A good binder for this target has to do two jobs at once. The site offers greasy patches that reward close-fitting, water-shy side chains, but charged residues of both signs are scattered among them, so a side chain that suits one spot can be a liability a few residues away. The target is a RelE/ParE family toxin from a type II toxin-antitoxin system in Leucothrix, a kind of protein that is normally held in check by a partner antitoxin. Every structure and every change in binding described here was computed, and none has been confirmed by measurement.

Target sequence: MEVRFTTPALTDLEELRSYLSTRSPSGLANVIRDIEATVKEIPGSINKGLRTPRDDVWEKISPKYQYRIPYYVRENIVYVLRVYHPRREPLNYEDIVNLT

The binder is a minibinder of 93 residues, built mostly from helices.

Starting design: MSKYEKFFELFLRILEGGEDIEDIEPKLSEEERKLMRELMDEAKEKYEKLPPSIRERLRSGGGKVSVPGEDDKTYTLEEIKFIFFYFFFSSRQ

Predicted complex (target, then binder):
């Protein structure tokens, strides 16, 4: 099962890169590894993570840095919708639906 | 190991050490330097194929904007890694 990132998810990741690259380069590396490991587990995981207000959208949480990774599955593809940290930017699930 | 995987590992090691490319470049073998140059060129080509709104966001350090019609594109993890690499090394030059 393939994993793909939406444009909003790419934007989230670029903001995270921009924020951390000068403040904590080693932290950025660790966050990237944490997010990557979490995303790669989605296709084979029995545990879908947390339910969201949207029936088709589930949310994984990266174990080390607590990034929230809402996703949905369509036609055997995992679509990562956002990658965000609650302390920086609260997620609006109405926006998630409009982005699919 | 593919050249892309080897190169991304190097990128993460630079980040983990907190070192700049100027500190790492003398420690690279000639083969590693050649690989880095080849992947910079490839990453530049991939960057140029991104939608204009995304390219502007990545250049400016991440102002967030969603442009209608351009939000339909999706990216693989490998594409994201190359975009991160390109901006990291380009901004250090």
């Amino acid at each position: 099962m393939e994993v793909r990132f939406t444009t909003p998810a790419l934007t989230d990741l670029e903001e995270l890169r921009s924020y951390l690259s000068t403040r904590s380069p080693s932290g950025l590396a660790n966050v990237i590894r944490d997010i990557e490991a979490t995303v790669k587990e989605i296709p084979g995981s029995i545990n879908k993570g947390l339910r969201t207000p949207r029936d088709d959208v589930w949310e994984k949480i990266s174990p080390k840095y607590q990034y929230r990774i809402p996703y949905y599955v369509r036609e055997n593809i995992v679509y990562v919708l956002r990658v965000y940290h609650p302390r920086r930017e609260p997620l609006n699930y109405e926006d998630i639906v409009n982005l699919t | 190991m593919s050249k892309y995987e080897k190169f991304f590992e190097l990128f993460l090691r630079i980040l983990e050490g907190g070192e700049d490319i100027e500190d790492i470049e003398p420690k690279l073998s000639e083969e590693e330097r050649k690989l880095m140059r080849e992947l910079m060129d490839e990453a530049k080509e991939k960057y140029e194929k991104l939608p204009p709104s995304i390219r502007e966001r990545l250049r400016s350090g991440g102002g967030k904007v969603s442009v209608p019609g351009e939000d339909d594109k999706t990216y693989t993890l490998e594409e994201i890694k190359f975009i991160f690499f390109y901006f990291f090394f380009s901004s250090r030059q």

On the target, the greasy part of the site includes F5, L10, L13, L28 and I32. Around it sit the positive residues R4, R17, R33 and K40 and the negative residues E14 and E36. The starting binder meets this surface with three main elements. Helix 1 places L12 and L15 against target residues such as A29 and I32, while its E16 forms a salt bridge with target R33. A loop around T74 and Y75 runs along target R4 and F5. The last long helix brings L77, I80 and F84 to the greasy patch. Each mutant below is compared with the working design, the best one so far.

The first mutant is E70D/D71E, which swaps two acidic neighbors in helix 5. It is expected to make about no difference to affinity. The backbone of residue 70 keeps its hydrogen bond to target T7, and residue 71 still only grazes target T7 and L99. Both swaps keep the negative charge and change only side-chain length, which probably explains the flat result. The working design stays as it was.

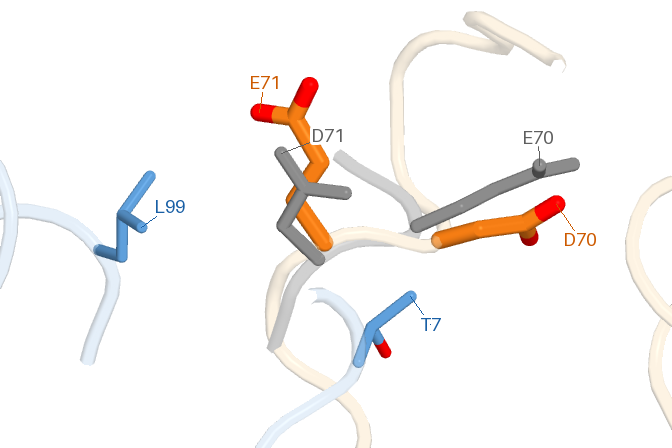
Close-up of E70D and D71E, with the old side chains in gray, the new ones in orange and the target's T7 and L99 in blue. Here and below, any dashes link polar atoms that lie close in one sampled model; the text goes by what most predictions agree on, which may be fewer bonds.

Next comes L15F/E16Q/Y75I, with two mutations in helix 1 and one in the loop. This mutant is predicted to bind worse. In the working design, L15 nestles against target P25, L28 and A29, E16 pairs with target R33, and Y75 covers target T7 and L10 while its backbone bonds to that of F5. The mutant's placement on the target is not predicted reliably, so its new contacts can't be read. One likely cost is that glutamine has no charge to offer R33, but the three mutations can't be separated. None is kept.

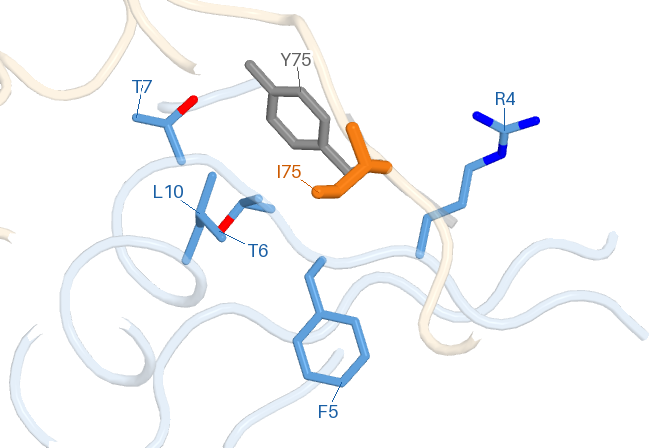
Close-up of Y75I near the target's R4, F5, T6, T7 and L10.

The mutant G18A/F84L changes a loop residue that has no steady contact with the target and a large aromatic in the last helix. It is superior by the score, and both mutations are carried forward. F84 touches target L13, E14, R17 and I32; L84 keeps the first three and gives up I32. Binder I80 also loses its contact with L13. On paper the interface has shrunk, so the contacts don't explain the predicted gain, nor do they show which mutation matters.

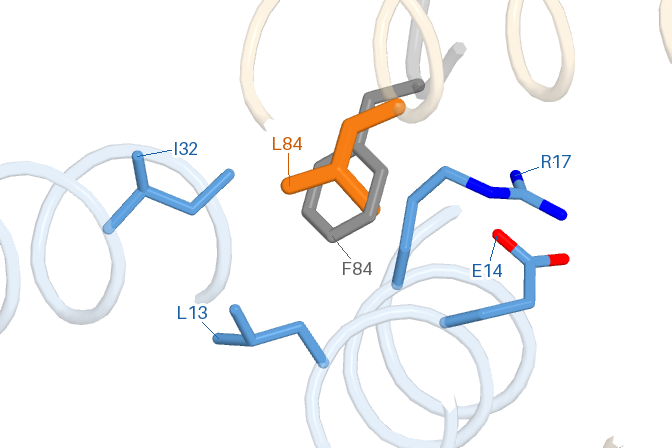
Close-up of F84L near the target's L13, E14, R17 and I32.

L12K/I54L/T74L touches three separate parts of the interface. It is expected to hurt badly. Before the change, L12 sits among target A29, I32 and R33, I54 rests on target T7, and T74 hydrogen-bonds to target R4 while also touching F5 and Y79. The mutant has no dependable predicted placement. A plausible contributor is K12, which would bring a positive charge toward the already positive R33, though the other two mutations may share the blame. The working design is unchanged.

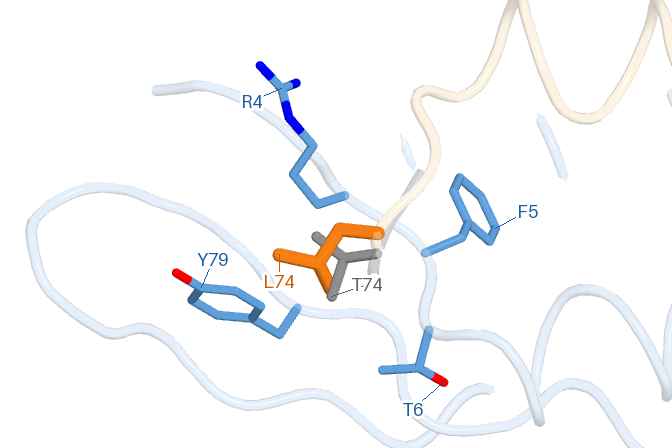
Close-up of T74L near the target's R4, F5, T6 and Y79.

F11M/L15S/Y75W is inferior by the score. F11 has no steady contact with the target, and neither does M11. W75 holds on to everything Y75 had and adds target T6. S15, by contrast, is left merely brushing target P25 and S26, without the leucine's contacts to L28 and A29 or its backbone bond to S26. Serine is small and polar, so it probably fills this greasy spot poorly, but the mutant doesn't isolate that effect. All three mutations are dropped.

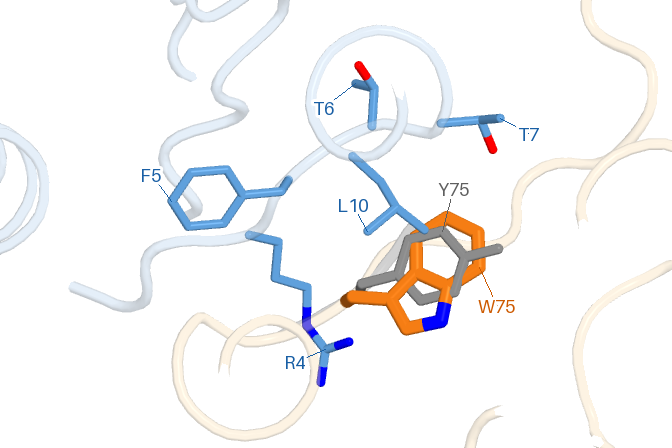
Close-up of Y75W near the target's R4, F5, T6, T7 and L10.

In S66Y/F87L, a loop serine becomes a tyrosine and another aromatic in the last helix becomes a leucine. The predicted effect is positive, and the pair joins the working design. F87 lies against target E14 and R17, whereas L87 keeps only E14. Residue 66 has no steady contact with the target before or after. Here too the contacts shown don't account for the improvement.

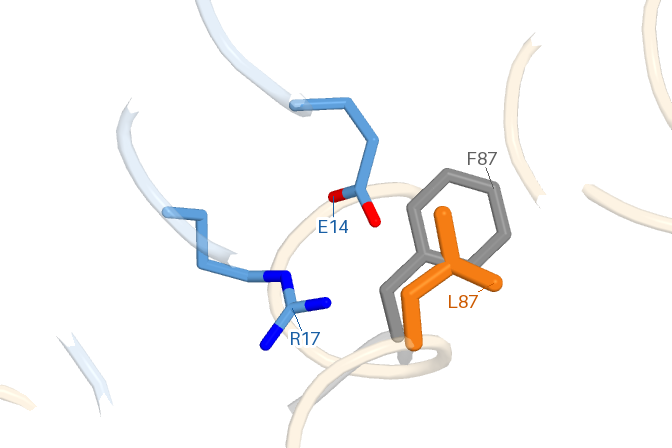
Close-up of F87L near the target's E14 and R17.

K6Q/D71L/T74E combines a helix 1 residue that makes no steady contact with two positions nearer the target. This mutant is predicted to bind better, and all three mutations are kept. L71 now sits against target P8 and L99, where D71 only skimmed T7 and P8. E74 gives up T74's hydrogen bonds to target R4 and its contacts with F5 and Y79, but gains a salt bridge with R4. Opposite charges meeting at R4 may well help. Elsewhere, binder Y66 now touches target T7 and hydrogen-bonds to T11, and binder I21 reaches S21, while the K73 backbone loses a bond to T7. Credit belongs to the set, not to any one member.

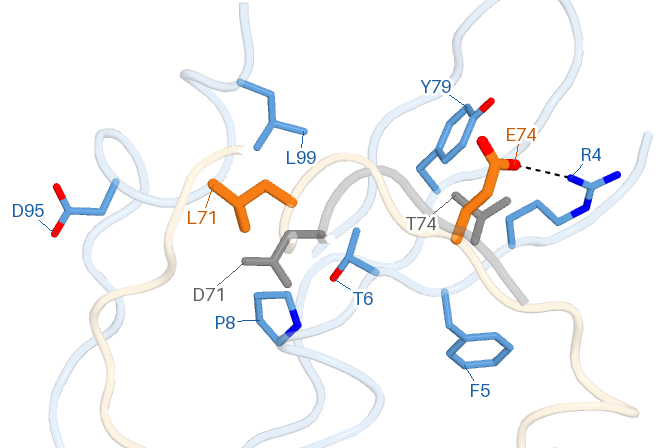
Close-up of T74E and D71L near the target's R4, F5, T6, P8, Y79, D95 and L99.

L77M/Y86F makes two seemingly mild changes in the last helix. It is expected to reduce affinity by a large margin. L77 touches target F5, E36 and K40; M77 keeps F5 and E36 but trades K40 for V39. Residue 86 has no steady contact either way. Binder I21 and F88 also lose their contacts with target S21 and R17. These are modest shifts, and they don't explain so large a predicted loss.

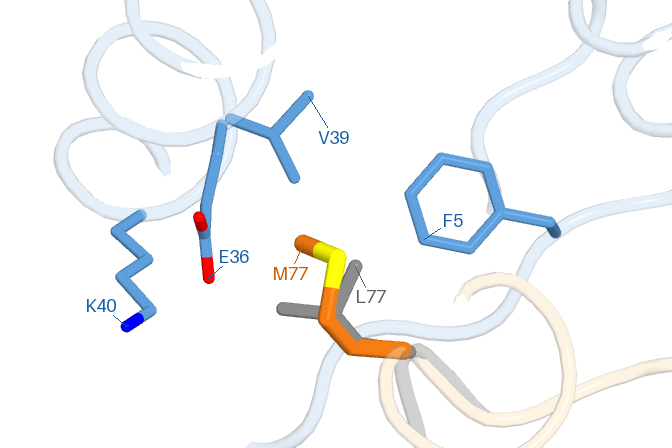
Close-up of L77M near the target's F5, E36, V39 and K40.

The next mutant, G61I/Y75N, is predicted to bind far worse. G61 only grazes target E15, but Y75 is busy: it touches target F5, T6, T7 and L10, hydrogen-bonds to T7, and joins its backbone to that of F5. The model can't place the mutant with confidence, so the new contacts are unknown. Asparagine is smaller than tyrosine and has no aromatic ring, so it probably can't cover the same surface. Still, G61I could also be at fault, and neither mutation is kept.

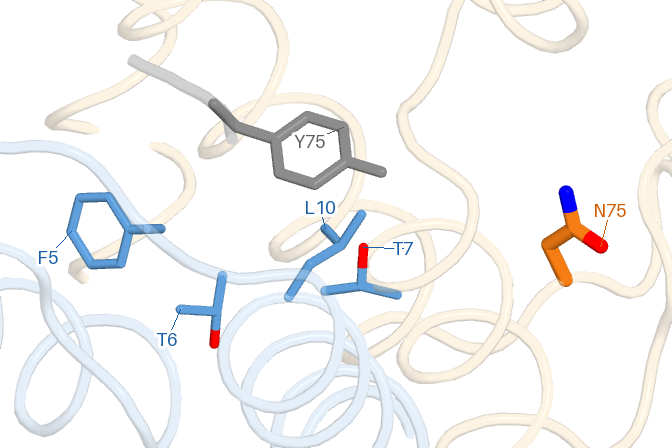
Close-up of Y75N, laid onto the earlier design's pose, near the target's F5, T6, T7 and L10.

E74Q/L77E alters the charge at two positions. The predicted effect is negative. Q74 loses the salt bridge with target R4 and touches Y79 instead. E77 retains F5 but lets go of E36 and K40. Glutamine carries no charge to pair with R4, which is a likely part of the cost, with E77's thinner contact as another candidate. The working design stands.

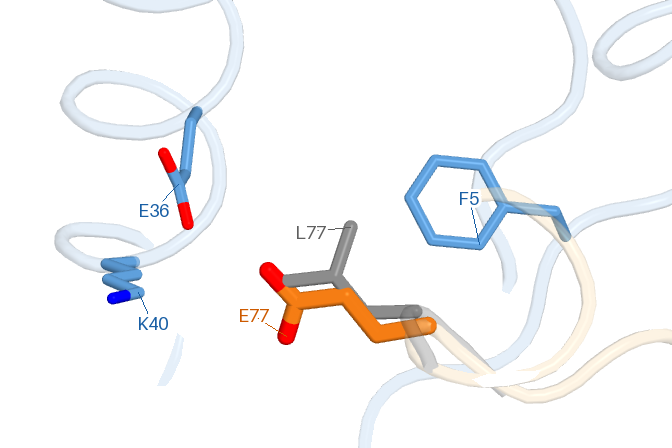
Close-up of L77E near the target's F5, E36 and K40.

L58I/E74H is also inferior by the score. L58 touches target L10, T11 and E14, while I58 reaches only E14. H74 contacts more residues than E74 did, namely R4, T6 and Y79, yet the salt bridge is gone. Binder Y66 loses its hydrogen bond to T11, and Y75 loses its contact with F5. The loss of a negative partner for R4 may matter more than the added contacts, but L58I clouds the picture.

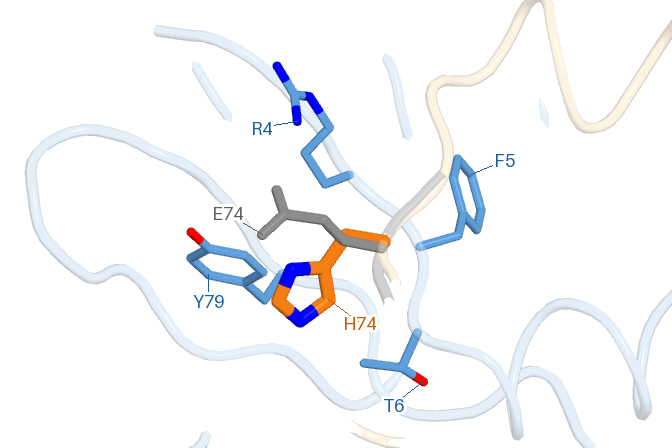
Close-up of E74H near the target's R4, F5, T6 and Y79.

With E19M/L77R, a loop residue that lightly meets target P25 becomes greasy, and L77 becomes positive. This mutant is expected to hurt. R77 does gain a salt bridge with target E36 and keeps its contacts with F5 and K40. However, its charge also lies close to that of K40, a clash of like charges that may offset the new pairing. M19 makes no steady contact, and L15 loses its touch on P25. Both mutations are discarded.

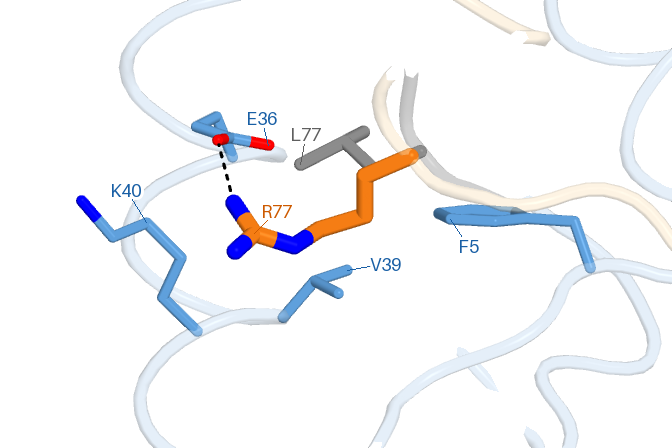
Close-up of L77R near the target's F5, E36, V39 and K40.

D20N/D41A/L77M returns to methionine at position 77 in new company. It is predicted to bind worse. This time M77 keeps all of L77's contacts, F5, E36 and K40, and adds V39. D20's faint contact with target P25 disappears, D41 has no steady contact before or after, and Y66 loses its hydrogen bond to T11. M77's fuller contacts leave the result largely unexplained, and the working design doesn't change.

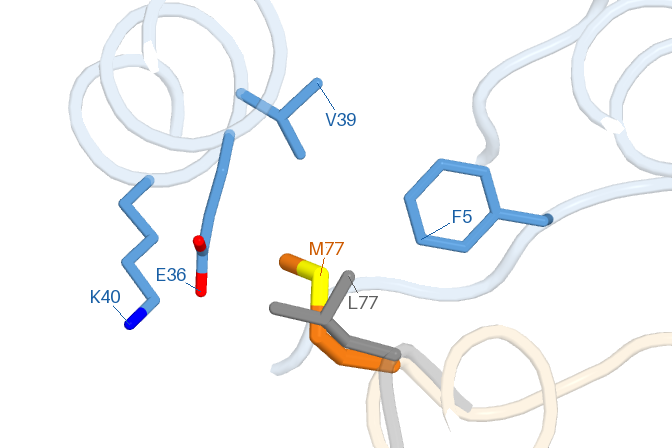
Close-up of L77M near the target's F5, E36, V39 and K40.

I54D/I80Y replaces two isoleucines, one resting on target T7 and the other on F5 and L10. The mutant is far inferior by the score, and its position on the target can't be modelled with confidence. Aspartate puts a charge where a greasy side chain used to sit, which may be part of the problem, but I80Y is not cleared. Both isoleucines stay.

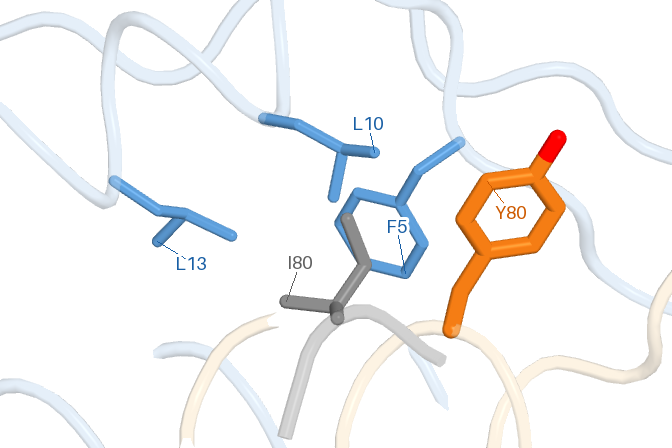
Close-up of I80Y near the target's F5, L10 and L13.

L15V/L58Y trims one leucine and swaps another for a large aromatic. It is expected to reduce affinity strongly. V15 keeps target P25, A29 and the backbone bond to S26 but loses L28. Y58 leaves L10, T11 and E14 for T7, P8 and L99, and the whole binder shifts on the target. Y66 loses T7, while binder G63, K64 and V65 pick up target N92, R82 and L81. Tyrosine is bulkier than leucine, so it may not fit the old arrangement. The new contacts evidently don't make up for the change in the prediction.

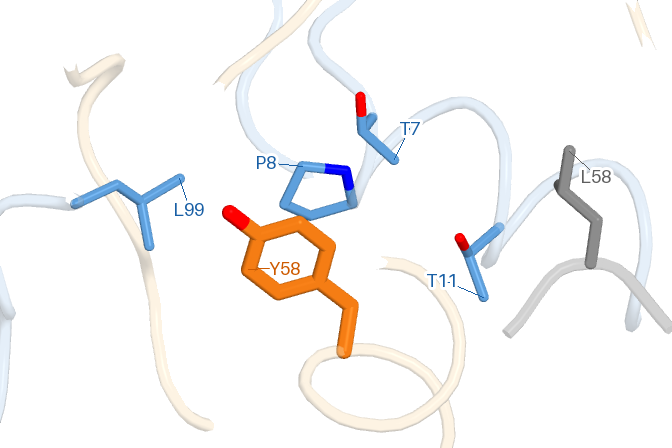
Close-up of L58Y near the target's T7, P8, T11 and L99, with the old binder laid onto the new pose.

L15N/E74R puts a polar residue at 15 and reverses the charge at 74. The prediction is a large loss of binding. N15 retains only a light touch on target P25. R74 touches R4, T6, Y79 and T100, and its side chain hydrogen-bonds to the backbone of T100, so it is hardly idle. But it sets a positive charge against the positive R4, a likely penalty. The mutant is set aside.

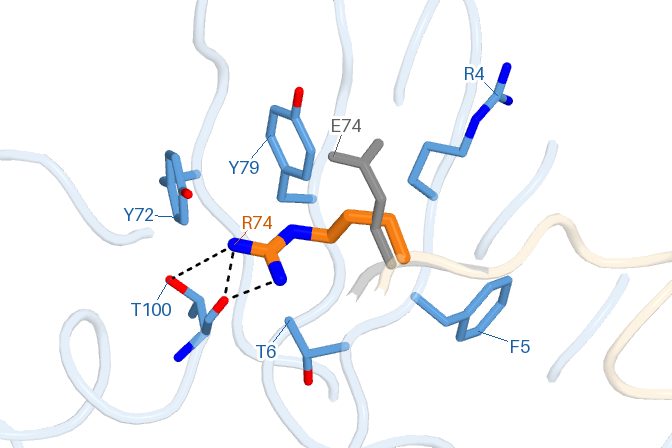
Close-up of E74R near the target's R4, F5, T6, Y72, Y79 and T100.

The best design is therefore the one that has stood since K6Q/D71L/T74E. It differs from the start by K6Q, G18A, S66Y, D71L, T74E, F84L and F87L, and it is predicted to bind far better than the starting design.

Final design: MSKYEQFFELFLRILEGAEDIEDIEPKLSEEERKLMRELMDEAKEKYEKLPPSIRERLRSGGGKVYVPGELDKEYTLEEIKFILFYLFFSSRQ

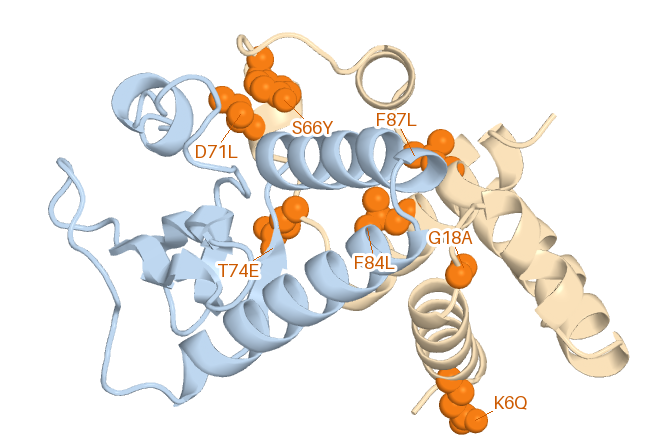
The whole final complex, with the target in pale blue, the binder in pale orange and the side chains that differ from the start as orange spheres.

What does this target want from a binder? The predictions favor leucine at position 15, against target P25, L28 and A29: phenylalanine, serine, valine and asparagine all appear in mutants that score worse. They favor tyrosine at 75, over F5, T7 and L10, where isoleucine, tryptophan and asparagine fare no better. Leucine at 77 also holds up against methionine, glutamate and arginine, and leucine at 58 against isoleucine and tyrosine. Greasy residues look sensible at 12, 54 and 80 too, on thinner evidence. Since every one of these changes was tested alongside others, these are patterns, not isolated effects.

Charge matters most clearly at position 74. Glutamate, facing target R4, arrives with a predicted gain, and glutamine, histidine and arginine in its place all come with losses. E16 opposite R33 follows the same logic, though it was tested only once. Leucines at 71, 84 and 87 came in with improvements, but always in company, and at 84 and 87 the contacts don't say why.

What the predictions advise against is polar or charged side chains in the greasy spots, and positive charge facing R4, R33 or K40. They also warn against judging by contacts alone: some mutants with fewer contacts score better, and some with more score worse.